Shaping a nanobody against a YafQ family toxin

The target was a YafQ family toxin from a type II toxin-antitoxin system of Bacteroidota. Its binding site lay mainly on helices and a strand near the start of the chain, where nonpolar side chains mixed with lysines and other polar residues.

Target sequence: MYRLEYTTNFKKDLKTCKKRGLELHLLQRVIDILQETGTLPNQYRPHKLSGKFEGLWECHIKSDWLLIWQQNDTELVLIMTDTGTHADLY

The starting binder was a nanobody of 119 residues: EVQLVESGGGLVQPGGSLTLSCAASGFTFSSFGMAWYRQAPGKKRELVAGISVLEVTKYMDSVKGRFTISRDNAKNSVYLQMNSLRAEDTAVYYCATPSKRRGTKDYVWGQGTLVTVSS

A model of the two together, with the target as the first chain:
Amino acid sequence: MYRLEYTTNFKKDLKTCKKRGLELHLLQRVIDILQETGTLPNQYRPHKLSGKFEGLWECHIKSDWLLIWQQNDTELVLIMTDTGTHADLY
Amino acid sequence: EVQLVESGGGLVQPGGSLTLSCAASGFTFSSFGMAWYRQAPGKKRELVAGISVLEVTKYMDSVKGRFTISRDNAKNSVYLQMNSLRAEDTAVYYCATPSKRRGTKDYVWGQGTLVTVSS
Repeated sequence: MYRLEYTTNFKKDLKTCKKRGLELHLLQRVIDILQETGTLPNQYRPHKLSGKFEGLWECHIKSDWLLIWQQNDTELVLIMTDTGTHADLY
Repeated sequence: EVQLVESGGGLVQPGGSLTLSCAASGFTFSSFGMAWYRQAPGKKRELVAGISVLEVTKYMDSVKGRFTISRDNAKNSVYLQMNSLRAEDTAVYYCATPSKRRGTKDYVWGQGTLVTVSS
């Protein structure tokens, strides 16, 4: 089971998601799965990012709702860094 | 030093209501999930309600619909609104949050507040 950490930027992104009426329980479900095993089912399309976000992971909560995080499997730490639509993040 | 201080416990009749409060200090409150646990005499401590950083809530089955957990990040406080109280709700109620210490799964606990539901 991983330790969760949340960046200041992630907390700002949560406020934006809440204002838009996004269903935060869906995001919580993904975070819970990720915390337990460090992996996600294929339906969330988890993948590593390259370029600007090299070394971070991304998945799809829904079709235009993304979660970005840093994962350290040696220390068993997950750092939630970004969430929102493609327009919000890119 | 992390401190959790519960208040609001007391004696109440069956069917009554109480609001428990937990004041937190010594850590970045908005970055941690919070929970209420309870322990009745001779019983193990059990989870009553939790609220995440995302403000997503969960409840044990026996209190669902009667108890409401909430948080106020500006006041570093978590609350438990308890309605329709029953004798079986009698317990010491504890506020809790996960320890930030690396490599541990320990919780930080308050000292507790007693709730007695009796005629």

None of these binders was made or assayed, so all structures and outcomes were computed rather than measured. Residues are numbered sequentially along each chain, not by an antibody scheme.

In the starting model, the binder's CDR2 loop supplied most of the interface. L54 nestled among target L14, L27, Q28 and I31, V53 rested on target Y6, and V56 lay against target L24, H25 and Q28. Binder S52 hydrogen-bonded to target Q28, and binder E55 formed a salt bridge with target K18. From CDR1, S31 hydrogen-bonded to target K11, while R102 of CDR3 paired with target E75. Each variant was built from, and compared with, the best design so far, called the current lead.

Consider V53L with R102W. Relative to the starting design, predicted affinity fell sharply. The variant could not be placed reliably on the target, so its contacts were unknown. Leucine may have fitted poorly beside target Y6, and tryptophan could not replace arginine's salt bridge to target E75, but the two effects could not be separated.

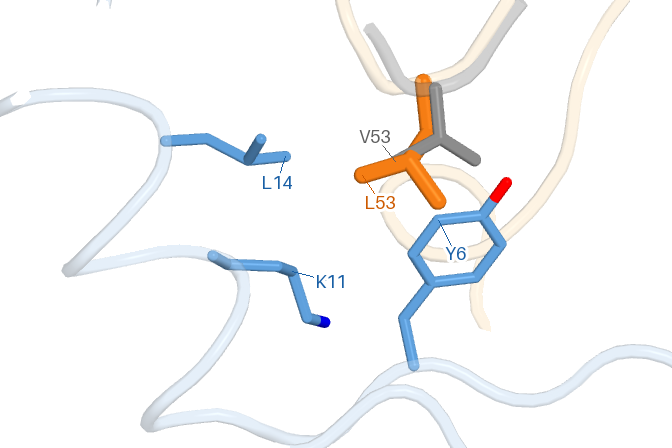
V53L is shown near target Y6, K11 and L14, with the old side chain gray, the new one orange and target residues blue. These views use one predicted model apiece and draw its polar contacts as dashes; the text follows the consensus of the predictions, so the two can differ.

R101P with K105R, both in CDR3, seemed to diminish predicted affinity. Proline settled against target R3, which the arginine had only grazed, and position 105 made no lasting contact with either side chain. These contacts did not explain the decline, and the starting design remained the current lead.

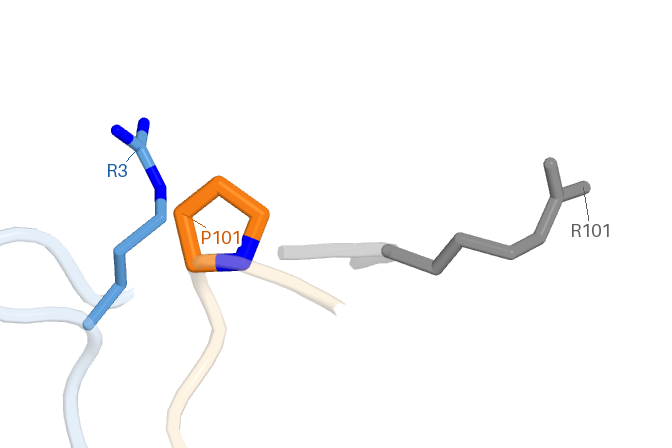
R101P is shown beside target R3, with the old binder laid onto the new pose.

T57P with K100W rendered the binder stickier toward the target in the prediction. In CDR3, K100 had merely brushed target L4, whereas W100 lay against target M1 and R3. A broad aromatic ring can cover methionine and arginine side chains without bringing another positive charge near the arginine. Position 57 in CDR2 stayed off the target, though proline might have helped by stiffening the loop. Both mutations were carried forward.

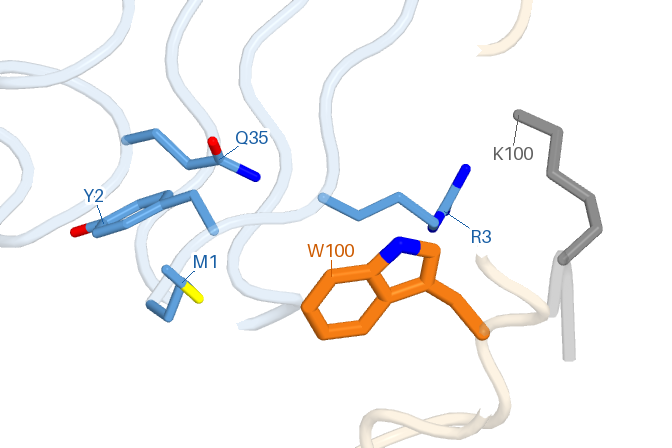
K100W is shown with target M1, Y2, R3 and Q35, with the old binder laid onto the new pose.

Assessed alone, S30D in CDR1 was predicted to outperform the current lead. Serine had hydrogen-bonded to target K11; aspartate both packed against that lysine and formed a salt bridge with it. Giving the positive side chain a negative partner was the likely source of the gain, and D30 was kept.

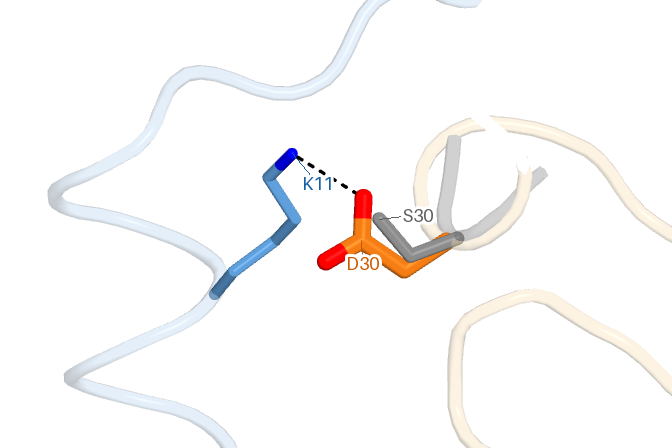
S30D is shown beside target K11.

With F32K and P98E in place, the target was predicted to be engaged better than by the current lead. Neither position 32 in CDR1 nor position 98 in CDR3 touched the target consistently, before or after. Any benefit was presumably indirect, perhaps through loop shape. Both mutations were retained.

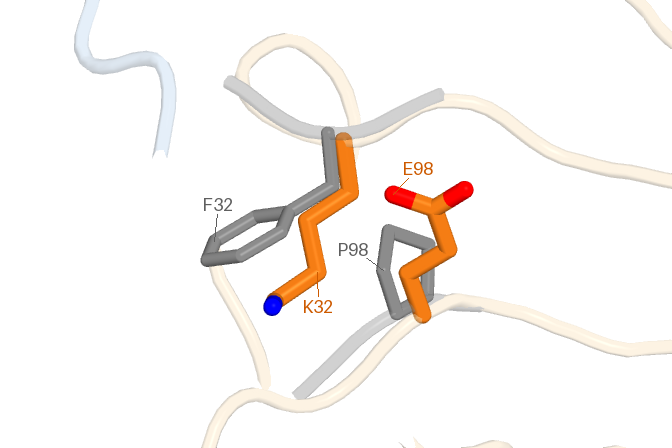
F32K and P98E are shown, with no target residue close enough to draw.

Consider G33P in CDR1 together with R101P, K105R and Y107I in CDR3. Predicted affinity rose, and this variant became the current lead. Position 105 grazed target M1 as either lysine or arginine, and the others made no persistent contact. The prolines may have restrained the loops, but no single mutation could be credited. R101P and K105R had fared poorly as a pair earlier, so either their effect depended on context or their new companions outweighed it.

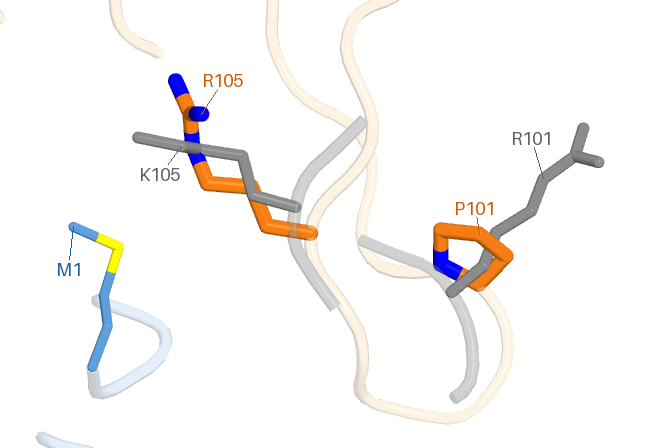
K105R and R101P are shown with target M1.

D30S, P57T, W100Y and R105K together seemed to diminish predicted affinity greatly. Binder position 30 fell back from a salt bridge to a hydrogen bond with target K11. W100 had by then covered target M1, Y2 and R3, whereas the smaller tyrosine met M1 and Q35. Position 57 stayed clear of the target, and position 105 lost its faint touch on M1. Undoing the favorable S30D probably contributed, as might the shift in aromatic packing.

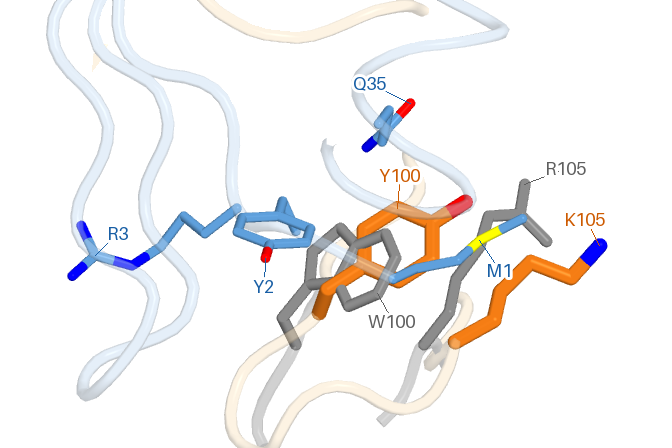
W100Y and R105K are shown with target M1, Y2, R3 and Q35, with the old binder laid onto the new pose.

S52T in CDR2 left the modelled binder no more or less sticky toward the target. Threonine preserved the hydroxyl group and the hydrogen bond to target Q28, and added packing against the same residue. The extra methyl group brought no evident benefit, so S52 stayed.

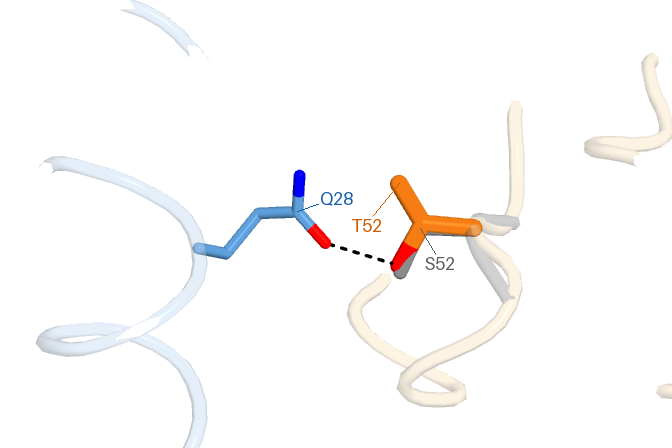
S52T is shown beside target Q28.

Assessed together, T28Q and W100E were predicted to underperform the current lead by a wide margin. Position 28 in CDR1 only skimmed target K11 in either form. E100 still leaned on target R3 but gave up M1 and Y2, and formed no salt bridge despite its complementary charge. This suggested that the patch favored a broad ring over an acidic group, although W100E was not tried alone.

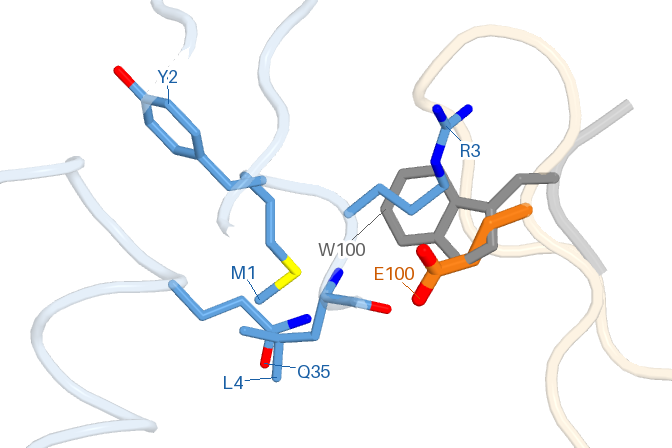
W100E is shown with target M1, Y2, R3, L4 and Q35.

With S52Q and V53I in CDR2, predicted engagement of the target was far worse than with the current lead. The longer glutamine touched target Q28 but lost serine's hydrogen bond, while isoleucine kept target Y6 and also reached L14. Elsewhere, binder K58 gained a salt bridge to target D32, and binder D30 stopped packing against target K11. The larger side chains may have shifted the binder, at a cost the new contacts did not repay.

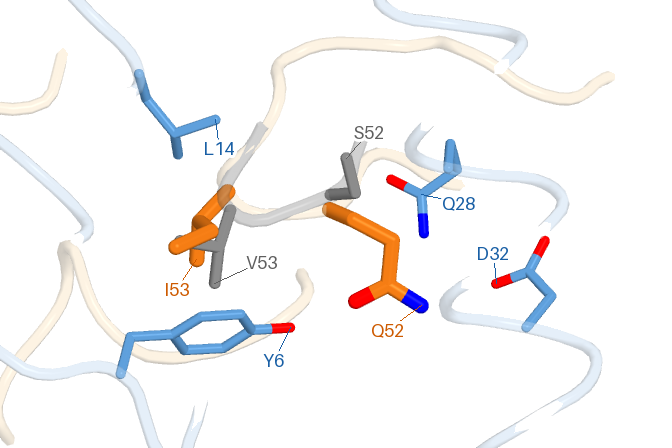
V53I and S52Q are shown with target Y6, L14, Q28 and D32.

Consider S31W with W100E. Relative to the current lead, computed affinity was much lower. In CDR1, tryptophan spread across target Y6, T7, T8 and K11, replacing serine's hydrogen bond to K11. Neighboring binder D30 exchanged its packing and salt bridge with that lysine for a backbone hydrogen bond, and binder V53 came into contact with it. E100 again held only target R3. Either the disturbed charge pair or the missing ring at position 100 could have accounted for the drop.

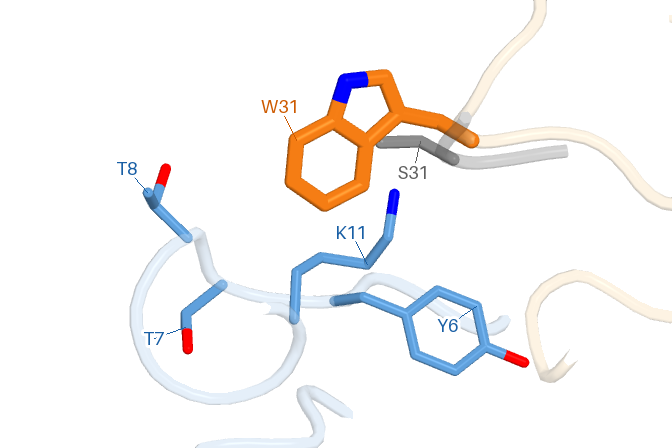
S31W is shown with target Y6, T7, T8 and K11.

The combination of E55G, P57T, W100Y and I107Y seemed to weaken predicted binding severely. Glycine removed the CDR2 salt bridge to target K18, and Y100 retained target R3 but not M1 or Y2. Positions 57 and 107 remained out of steady contact, while binder R105 settled onto target M1. The lost charge pair and reduced aromatic coverage were both plausible causes.

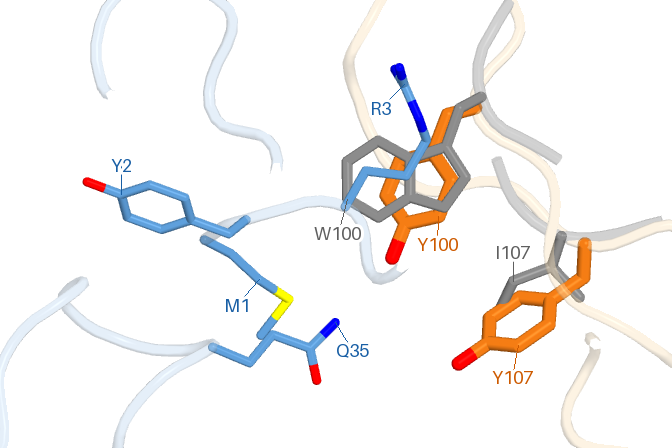
W100Y and I107Y are shown with target M1, Y2, R3 and Q35.

D30Q with E55T rendered the binder far less sticky in the prediction. The acidic side chains had formed salt bridges with target K11 and K18, respectively, and their neutral replacements scarcely reached those lysines. Polarity alone apparently could not substitute for negative charge, though the share of each position was unresolved.

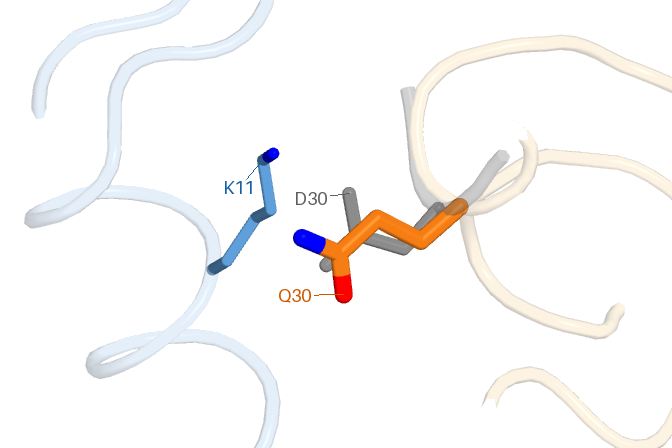
D30Q is shown beside target K11.

When L54Q and V56Q were assessed, the binder was predicted to fall far short of the current lead, and no dependable bound arrangement emerged. The original CDR2 side chains had covered a largely nonpolar helical surface that included target L14, L24, L27 and I31. Burying amides there would probably cost their hydrogen bonds to water with little in return.

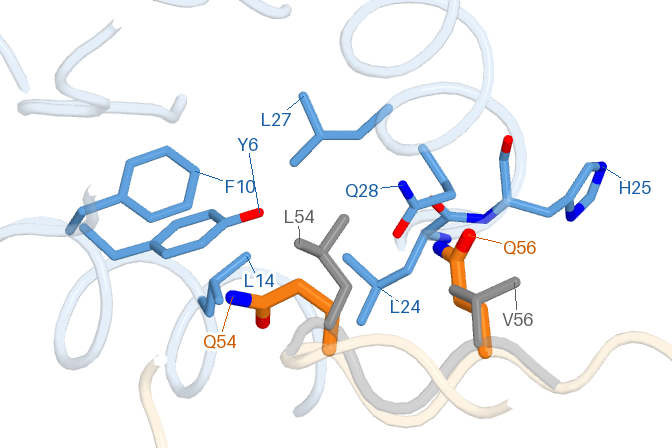
L54Q and V56Q are shown with target Y6, F10, L14, L24, H25, L27 and Q28, with the variant laid onto the earlier design's pose.

With D106S in place, the target was expected to be engaged about as well as by the current lead. This CDR3 position made no sustained target contact as aspartate or serine, consistent with its charge mattering little. The mutation was not carried forward.

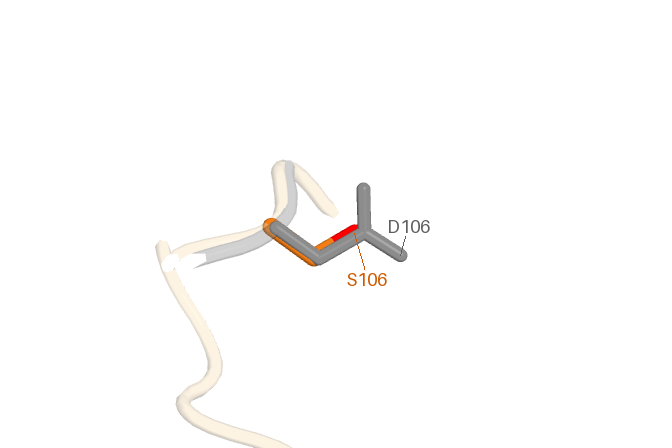
D106S is shown, with no target residue close enough to draw.

Consider V53P with L54I. Predicted affinity dropped below that of the current lead. Proline still rested on target Y6, and isoleucine kept target L14, L27 and Q28 but no longer reached I31. Branching closer to the backbone may have filled the site less well, or proline may have strained CDR2.

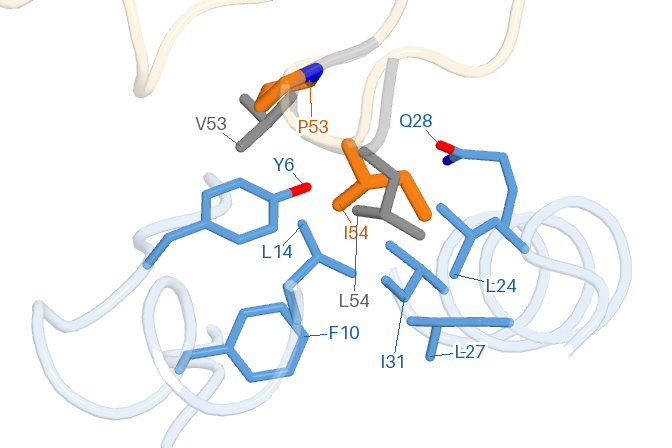
L54I and V53P are shown with target Y6, F10, L14, L24, L27, Q28 and I31.

L54F alone seemed to diminish predicted affinity greatly. Phenylalanine kept all of leucine's partners and added target Y6 and F10, so lost contacts could not explain the result. The larger, rigid ring probably crowded a space that leucine fitted comfortably.

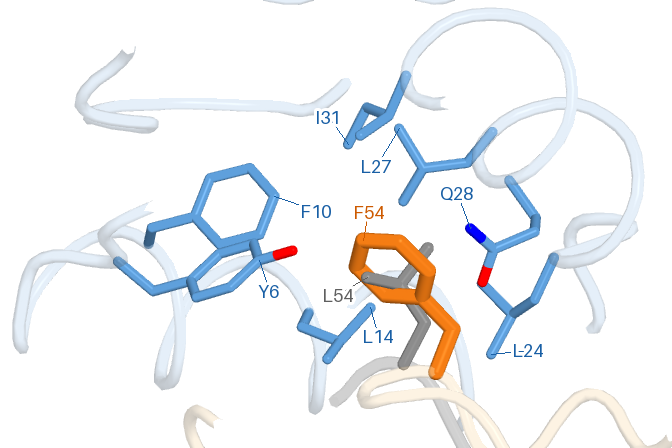
L54F is shown with target Y6, F10, L14, L24, L27, Q28 and I31.

The best design overall was therefore the sixth variant, which carried S30D, F32K, G33P, T57P, P98E, K100W, R101P, K105R and Y107I. It was predicted to bind far better than the starting nanobody, and its interface was modelled with confidence.

Final sequence: EVQLVESGGGLVQPGGSLTLSCAASGFTFDSKPMAWYRQAPGKKRELVAGISVLEVPKYMDSVKGRFTISRDNAKNSVYLQMNSLRAEDTAVYYCATESWPRGTRDIVWGQGTLVTVSS

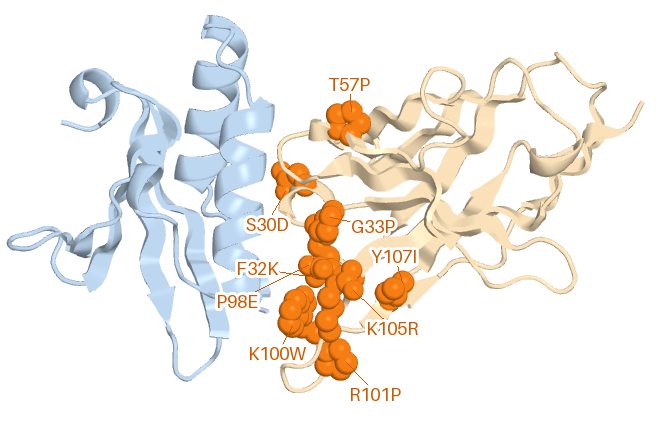
The whole final complex is shown with the target pale blue, the binder pale orange and side chains that differ from the start as orange spheres.

Against this target, the predictions favored a compact aliphatic center in CDR2: binder V53 on target Y6, L54 among target L14, L27, Q28 and I31, and V56 against target L24, H25 and Q28. Around it they favored acidic residues at binder positions 30 and 55, facing target K11 and K18, and small hydroxyl side chains at 31 and 52, hydrogen-bonding to target K11 and Q28. Tryptophan at binder position 100 extended the interface over target M1, Y2 and R3, and several loop mutations without steady contacts accompanied the gains.

The clearest choice to avoid was phenylalanine at binder position 54. On evidence from combined mutations, the predictions also disfavored polar residues at 54 and 56, larger side chains at 31 or 53, glutamine at 52, removal of the acids at 30 and 55, and tyrosine or glutamate at 100. Matching the target's shape and charge served predicted binding better than simply touching more of it.